# Binder variants against a DUF1828 domain-containing protein

The target is a DUF1828 domain-containing protein from unclassified Spirulinaceae.

Target sequence: MKRAELEALGRSLRRINPSLLRKPADVSTRIWYQGGEPYFDVFVDLKAGEIDWFQVTLRGRFLCWRRDGTGWQTGTTNELQTEVQVLYPASKTVTLDDTLDGQFVHCVQSLLATRADDPLLGRLAAFCTQAYLQVS

Starting design, a 92-residue minibinder: GNNLAKRLRGANWGDIEELLEILEEFRENFLDGYSEEEILEIKDEVFEALKKIYEENGETDPKAKRNIFQVFRILEYMFVFDPLEDFFIERQ

Predicted starting complex, target first:
Amino acid sequence: MKRAELEALGRSLRRINPSLLRKPADVSTRIWYQGGEPYFDVFVDLKAGEIDWFQVTLRGRFLCWRRDGTGWQTGTTNELQTEVQVLYPASKTVTLDDTLDGQFVHCVQSLLATRADDPLLGRLAAFCTQAYLQVS
Amino acid sequence: GNNLAKRLRGANWGDIEELLEILEEFRENFLDGYSEEEILEIKDEVFEALKKIYEENGETDPKAKRNIFQVFRILEYMFVFDPLEDFFIERQ
């Protein structure tokens, strides 16, 4: 992916006002950045200021990290069924990759790094570098 | 009245900030202002309204289409469908 495209994707991320989110009972803070393309979303849960869960979807690809020992996962979602999903809510599924997709991890890290002006997005970009060590 | 579906039908679908304000005002009153049965009825009315708004605006105006989708995702999160909880893993 070209640098200009990464910058456009990063620039498109908008933090959704917390008042619009379901407030989980006192266990975590959930933060949602909505991207400028259909099905481009960044979610993060913080517990006591630490990342507990992190998820990015972009162009049908999926990246996730969980603190529960699962670690990093990549995969493919069913979100690209545009007309059905625009008209109706649908169950969302992901097919996980057998091995972590290092190219997609790098893509996500790079687009988030264009947003170091946002402390959390900059932190998530740095956090993504740990996934490179998991790629065997 | 302050029916969410009516407000969305009357909104400027080229103006994402207006749309977000409508959603924020609704969210502030969501649990305090409505019974469970009223919430279910509102959900059905709102998603039916979005379908019609898409047919009237989104098929011909790319900016409206983007904004309709963004509003849809927020409403999906608010009512029933939490994107974070709804990815069912097909391979384990």
């Amino acid at each position: 992916m070209k640098r200009a495209e990464l910058e456009a994707l990063g620039r498109s991320l908008r933090r959704i006002n917390p008042s619009l989110l379901r407030k989980p009972a006192d266990v975590s803070t959930r933060i949602w950045y909505q991207g400028g393309e259909p099905y481009f979303d960044v979610f993060v849960d913080l517990k006591a200021g630490e990342i507990d869960w992190f998820q990015v979807t972009l162009r049908g690809r999926f990246l996730c990290w969980r603190r529960d020992g699962t670690g990093w996962q990549t995969g493919t979602t069913n979100e690209l069924q545009t007309e059905v999903q625009v008209l109706y809510p649908a169950s969302k599924t992901v097919t996980l990759d057998d091995t972590l997709d290092g190219q997609f991890v790098h893509c996500v890290q790079s687009l988030l790094a264009t947003r170091a002006d946002d402390p959390l997005l900059g932190r998530l970009a740095a956090f993504c570098t740990q996934a490179y060590l998991q790629v065997s | 009245g302050n029916n969410l579906a009516k407000r969305l039908r009357g909104a400027n679908w080229g103006d994402i900030e207006e749309l977000l304000e409508i959603l924020e005002e609704f969210r502030e009153n969501f649990l305090d202002g409505y019974s469970e049965e009223e919430i279910l009825e509102i959900k059905d009315e709102v998603f039916e309204a979005l379908k019609k708004i898409y047919e009237e605006n989104g098929e011909t105006d790319p900016k409206a289409k983007r904004n309709i989708f963004q509003v849809f995702r927020i409403l999906e999160y608010m009512f029933v469908f939490d994107p974070l909880e709804d990815f069912f893993i097909e391979r384990q």

Every structure and every verdict on binding below is a structure prediction model's output; no assay has measured any of it.

## 1. E24->H

Q: The incumbent, meaning the best design so far, is the starting design. Is predicted binding to the target worse or better with E24->H, on the binder's helix 2?

A: Neither; it is predicted to be about the same, and the incumbent stays. E24 hydrogen-bonds to target N17 and rests on N17 and L20. H24 keeps only the contact with N17. Elsewhere, binder I89 gains a contact with target V94. The lost hydrogen bond probably contributes little here.

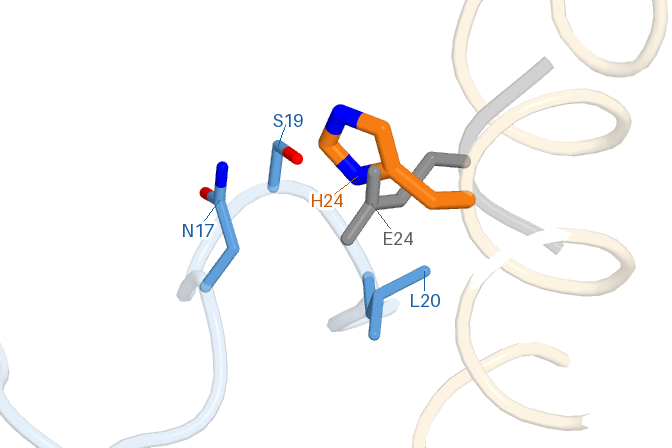
Binder E24->H beside target N17, S19 and L20, with the old side chain in gray, the new one in orange and the target's residues in blue. Throughout, dashed lines are the polar contacts of just the one model drawn; the description keeps to bonds found in a majority of the models.

## 2. L23->W and F81->I

Q: Any predicted binding penalty from L23->W, on helix 2, together with F81->I, in the binder's C-terminal loop?

A: Yes, a large one, so the incumbent stays. In the incumbent, L23 only grazes target L20, while F81 lies against P89, A90 and K92. The model finds no placement of this variant it can trust, so there are no new contacts to read. Isoleucine is smaller than phenylalanine and not aromatic, which may cost contact, but the pair is tested together and neither replacement can be singled out.

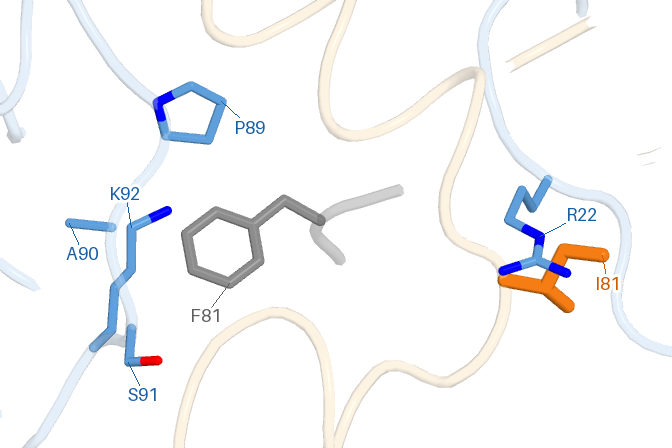
Binder F81->I, with the variant laid onto the earlier design's pose, near target R22, P89, A90, S91 and K92.

## 3. F47->G and Y77->W

Q: Does the pair F47->G, on helix 3, and Y77->W, on helix 4, undermine what the incumbent already does well against the target?

A: Yes, it is predicted to undermine it severely, and the incumbent stays. F47 covers target P89. Y77 touches L21, R22, R30 and W32 and hydrogen-bonds to R30. Again the predicted placement is too uncertain to interpret. Glycine has no side chain to cover P89, and tryptophan is bulkier than tyrosine; either could contribute, and the test doesn't separate them.

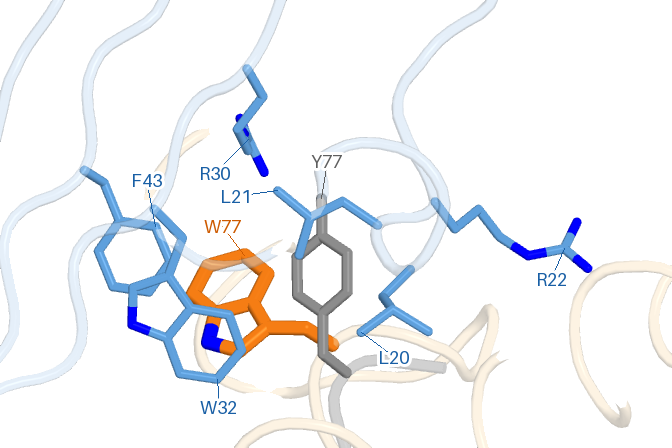
Binder Y77->W near target L20, L21, R22, R30, W32 and F43.

## 4. I16->R and E76->I

Q: Give me a call on I16->R, on helix 2, with E76->I, on helix 4: keep, cut, or indifferent?

A: Cut; binding is predicted to worsen. I16 sits at the margin, just reaching target R14. R16 leans on R14 but brings positive charge to positive charge. E76 forms a salt bridge with target K92, and I76 has no lasting contact. Binder F47, K51 and L84 also lose contacts with P89, L87 and W53. Unfavorable charge is a plausible reason at both positions, though their shares are unknown.

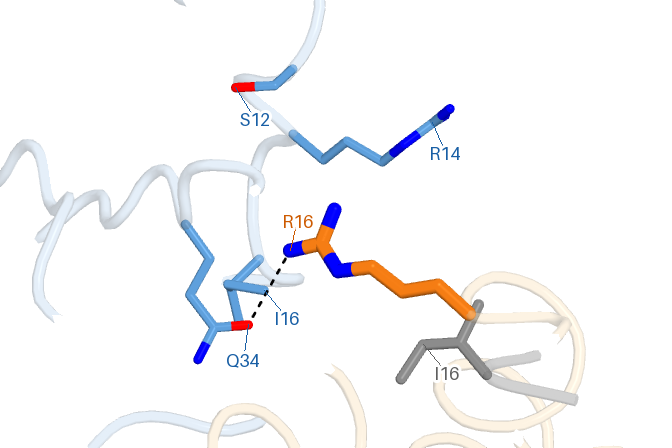
Binder I16->R near target S12, R14, I16 and Q34.

## 5. Q70->F and R91->P

Q: Please excuse the basic question, but what does Q70->F, on helix 4, with R91->P, in the C-terminal loop, do to affinity for the target?

A: It raises it, by prediction, and both replacements carry forward into a new incumbent. Q70 touches target Q34 and hydrogen-bonds to it through both side chain and backbone. F70 gives up the side-chain bond, keeps the backbone one, and rests on Q34 and G36. R91 only skims target L96, and P91 has no steady contact. Extra nonpolar surface at position 70 may help, but R91->P could matter too.

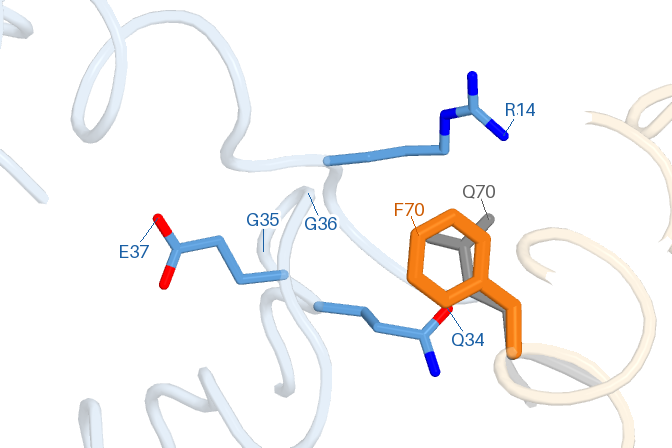
Binder Q70->F near target R14, Q34, G35, G36 and E37.

## 6. F72->I and D82->S

Q: Does F72->I, on helix 4, with D82->S, in the loop, confer improved recognition of the target?

A: No, recognition is predicted to worsen, and the incumbent stays. F72 spans target L87, Y88 and P89; I72 holds only L87. D82 forms a salt bridge with target R30, which uncharged S82 cannot make. Binder E76 also loses its salt bridge with K92. Less nonpolar cover and less charge pairing both fit the result, without showing which weighs more.

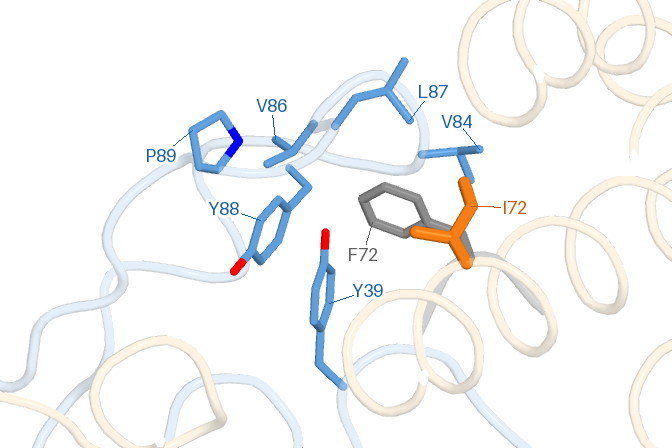
Binder F72->I near target Y39, V84, V86, L87, Y88 and P89.

## 7. E17->L and F69->K

Q: Is predicted binding to the target worse or better with E17->L, on helix 2, and F69->K, on helix 4?

A: Worse, by prediction; the incumbent stays. F69 lies on target P38 and Y39. K69 keeps P38, swaps Y39 for V86, and puts a charge where an aromatic ring was. E17 is only marginally in touch with target R14, and L17 has no steady contact. The charge at position 69 is a reasonable suspect, but the pairing leaves it unproven.

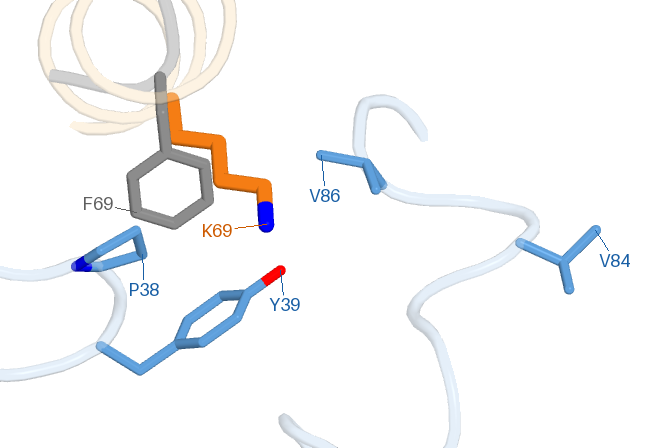
Binder F69->K near target P38, Y39, V84 and V86.

## 8. Y77->M

Q: Any predicted binding penalty from Y77->M, on helix 4?

A: None; it's a large predicted bonus, and M77 carries forward in a new incumbent. Y77 touches target L21, W32 and F43; M77 keeps W32 and F43 but drops L21. Elsewhere, the backbone of binder L84 gains a hydrogen bond to target R66, while a few other contacts disappear. The contact list alone doesn't explain so large a gain. One possibility is that a slimmer side chain without a hydroxyl suits the two aromatic residues better.

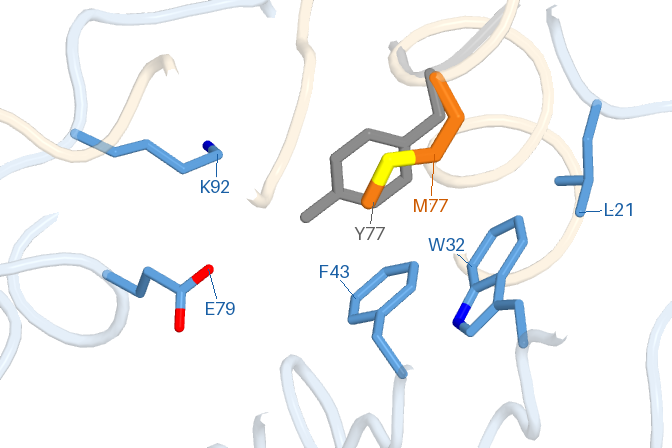
Binder Y77->M near target L21, W32, F43, E79 and K92.

## 9. E90->Y

Q: Does E90->Y, in the C-terminal loop, undermine what the incumbent already does well against the target?

A: No, it keeps pace: predicted binding is about the same, and the incumbent stays. E90 touches target T93 and pairs backbone to backbone with V94. Y90 does both and adds a backbone pairing with L96. Since the backbone does much of the work here, the side chain may matter less.

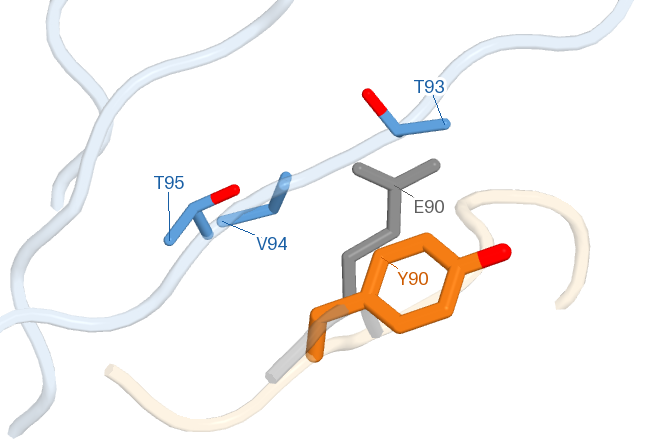
Binder E90->Y near target T93, V94 and T95.

## 10. D86->K

Q: Give me a call on D86->K, in the loop: keep, cut, or indifferent?

A: Cut; binding is predicted to worsen greatly. Both D86 and K86 come only fleetingly near target K92, so direct contact changes little. The charge, however, flips from opposite to like, which probably hurts. Nearby, the backbones of binder P83 and L84 lose their hydrogen bonds to target Q55 and R66.

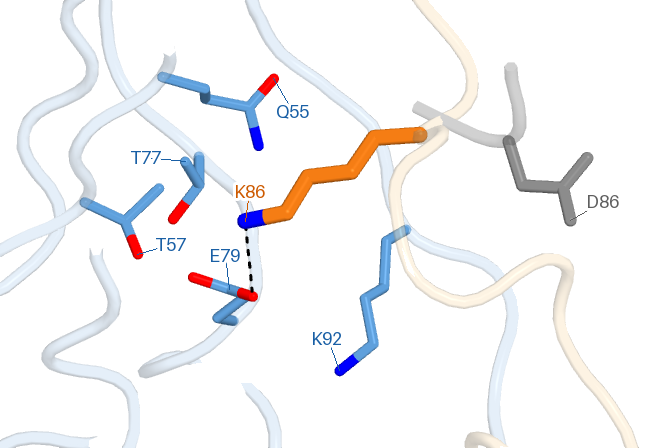
Binder D86->K near target Q55, T57, T77, E79 and K92.

## 11. R73->M

Q: Please excuse the basic question, but what does R73->M, on helix 4, do to affinity for the target?

A: It sharply reduces it, by prediction, and the incumbent stays. R73 forms salt bridges with target D41 and E79 and lies along W32 and Y39, despite having like-charged K92 nearby. M73 keeps only W32, and the whole predicted pose shifts. An uncharged side chain cannot pair with the two acids, the likeliest reason for the loss.

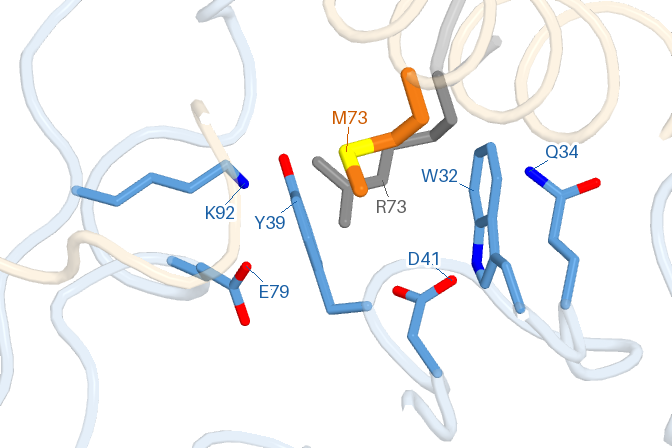
Binder R73->M near target W32, Q34, Y39, D41, E79 and K92.

## 12. L84->A and F87->N

Q: Does the loop pair L84->A and F87->N confer improved recognition of the target?

A: No, recognition is predicted to worsen greatly. F87 reaches target F62, T77, E79, K92, T93 and V94; N87 retains only V94. A84 still touches W53 and keeps its backbone hydrogen bond to R66. Replacing a large aromatic with a small polar residue looks the more damaging change, though this variant cannot prove it.

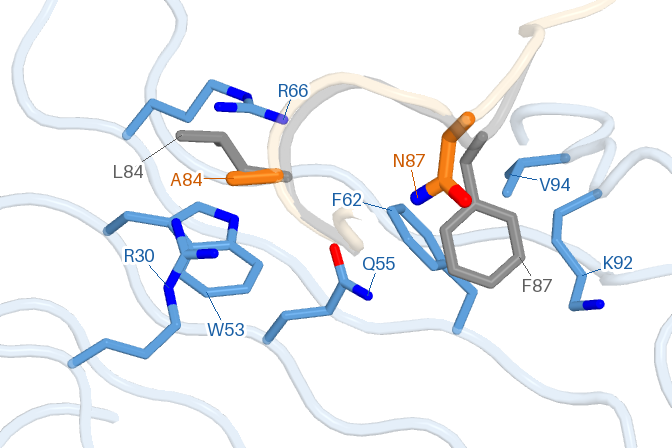
Binder F87->N and L84->A near target R30, W53, Q55, F62, R66, K92 and V94.

## 13. F72->G

Q: Is predicted binding to the target worse or better with F72->G, on helix 4?

A: Far worse, by prediction; the incumbent stays. F72 covers target L87, Y88 and P89, while G72 makes only slight contact with V86. Binder F47 and K51 pick up L87 and Y88, but that doesn't rescue the variant. With this replacement made alone, the missing side chain is the natural explanation.

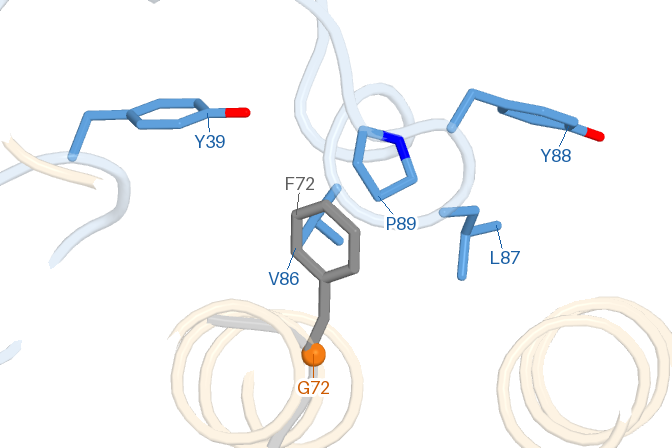
Binder F72->G near target Y39, V86, L87, Y88 and P89.

## 14. F69->Y and R73->M

Q: Any predicted binding penalty from F69->Y with R73->M, both on helix 4?

A: Yes, a large one, and the incumbent stays. F69 touches target P38, Y39 and V84; Y69 loses V84. M73 again gives up the salt bridges with D41 and E79, keeping W32. Since R73->M is already predicted to be very costly alone, it may account for most of this. The effect of F69->Y stays unresolved.

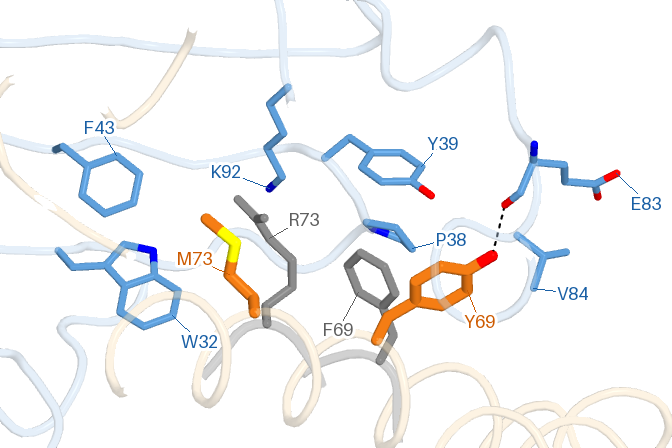
Binder R73->M and F69->Y near target W32, P38, Y39, F43, E83, V84 and K92.

## 15. F47->Y and F69->Y

Q: Does F47->Y, on helix 3, with F69->Y, on helix 4, undermine what the incumbent already does well against the target?

A: Yes, it is predicted to undermine it badly. Y69 trades target V84 for V86 and gains a side-chain hydrogen bond to the backbone of Y39. Y47, however, hardly meets P89, which F47 covers, and binder F72 loses Y88 and P89. The added hydroxyls may sit poorly in nonpolar surroundings, but the contacts don't settle which replacement is to blame.

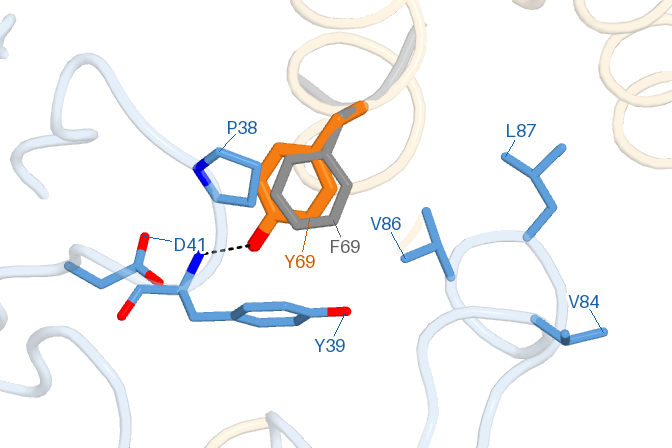
Binder F69->Y near target P38, Y39, D41, V84, V86 and L87.

## 16. I74->V and F87->N

Q: Give me a call on I74->V, on helix 4, with F87->N, in the loop: keep, cut, or indifferent?

A: Cut; binding is predicted to worsen. V74 keeps both of I74's target contacts, L20 and W32. N87 gains a hydrogen bond to Q55 but loses all six of F87's contacts. One polar bond probably doesn't repay that much lost surface, though I74->V isn't excluded as a contributor.

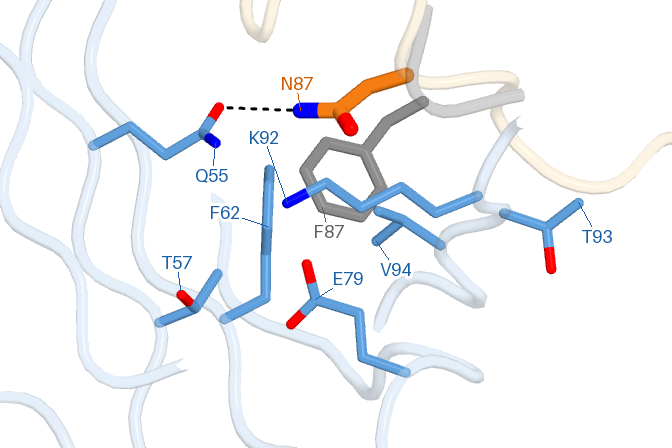
Binder F87->N near target Q55, T57, F62, E79, K92, T93 and V94.

## 17. R27->K and Q92->E

Q: Please excuse the basic question, but what does R27->K, on helix 2, with Q92->E, at the C-terminal end, do to affinity for the target?

A: It reduces it, by prediction. K27 keeps the side-chain hydrogen bond to the backbone of target L21 but loses contact with L20. E92 still touches T95, loses its bond to the backbone of L96, and sits near like-charged D98. That negative pair is a plausible cost, but the two replacements aren't separated.

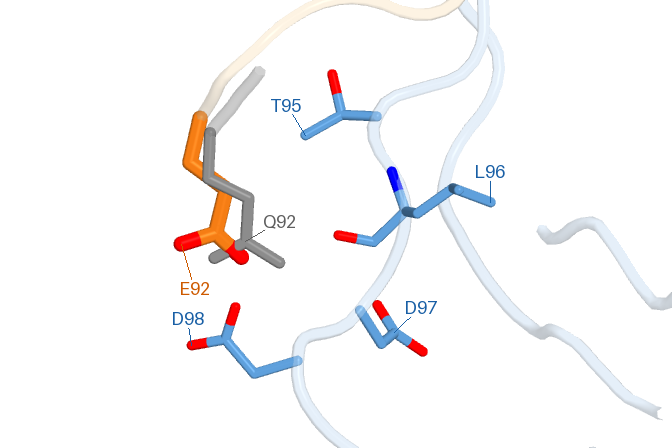
Binder Q92->E near target T95, L96, D97 and D98.

## 18. Y54->T

Q: Does Y54->T, on helix 3, confer improved recognition of the target?

A: No; recognition is predicted to be about the same, and the incumbent stays. Y54 touches target Q85 and L87, while the smaller T54 has only a faint contact with Q85. Elsewhere, binder R27 and Q92 gain hydrogen bonds to the backbone of S19 and to D98, which may offset the loss.

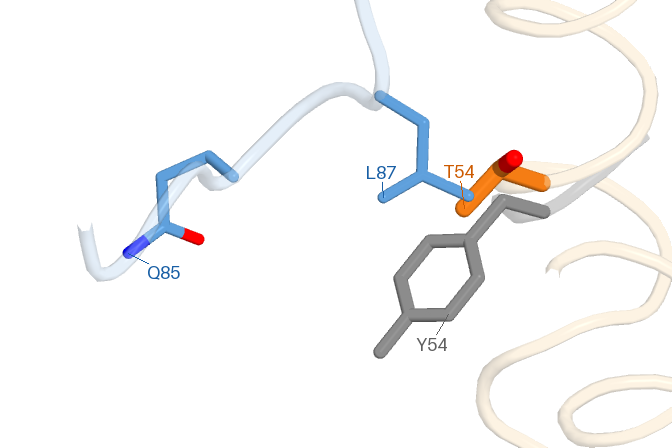
Binder Y54->T near target Q85 and L87.

## 19. R27->A and F72->K

Q: Is predicted binding to the target worse or better with R27->A, on helix 2, and F72->K, on helix 4?

A: Far worse, by prediction. A27 loses the hydrogen bond to the backbone of target L21 and nearly all contact with L20. K72 gives up L87, Y88 and P89 for V86 alone. A charged side chain is a poor substitute for an aromatic one on this largely nonpolar patch, though R27->A may add to the damage.

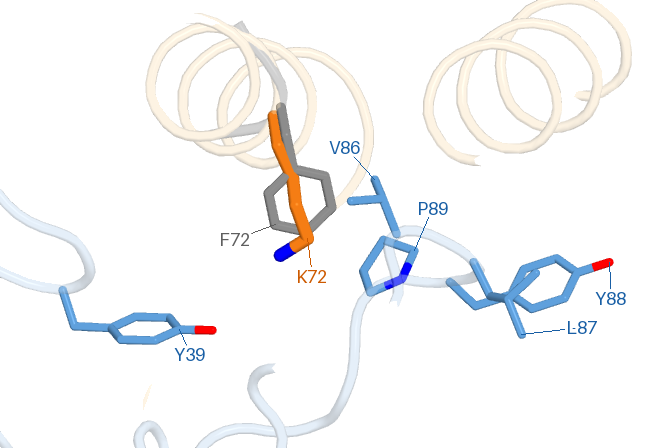
Binder F72->K near target Y39, V86, L87, Y88 and P89.

## The overall best

The overall best is the incumbent from variant 8: the starting design plus Q70->F, R91->P and Y77->M. It is predicted to bind far better than the start, with a confidently modelled interface.

Final design: GNNLAKRLRGANWGDIEELLEILEEFRENFLDGYSEEEILEIKDEVFEALKKIYEENGETDPKAKRNIFFVFRILEMMFVFDPLEDFFIEPQ

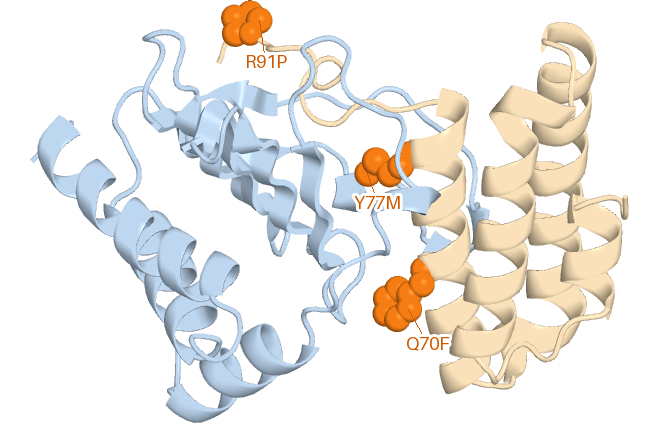
The whole final complex, with the target in pale blue, the binder in pale orange and the side chains that differ from the start as orange spheres.

## What this target wants from a binder

The predictions favor a helix 4 that combines nonpolar cover with one well-placed positive charge. Position 72 wants a large aromatic against target L87, Y88 and P89: glycine alone is very costly, and isoleucine and lysine also fail, though each in company. Position 73 wants arginine, facing target D41 and E79. Position 77 favors methionine against W32 and F43. Position 69 seems to prefer phenylalanine, since lysine and tyrosine both appear only in losing pairs. Phenylalanine at 70 arrives in a winning pair, so its own credit is uncertain.

In the C-terminal loop, position 87 probably wants a large aromatic, as asparagine loses in two different pairs. The loop's backbone pairing with target K92 and V94 is worth preserving. Helix 3's F47 likely helps by covering P89, but it too is tested only in pairs.

What to avoid is mainly misplaced charge. Positive charge at position 86, near target K92, is predicted to be very harmful; positive charge near R14 and negative charge near D98 are suspects. Acids at 76 and 82, facing K92 and R30, look worth keeping, with the same doubt. Positions 24, 54 and 90 tolerate the single replacements tried, so they offer the most freedom.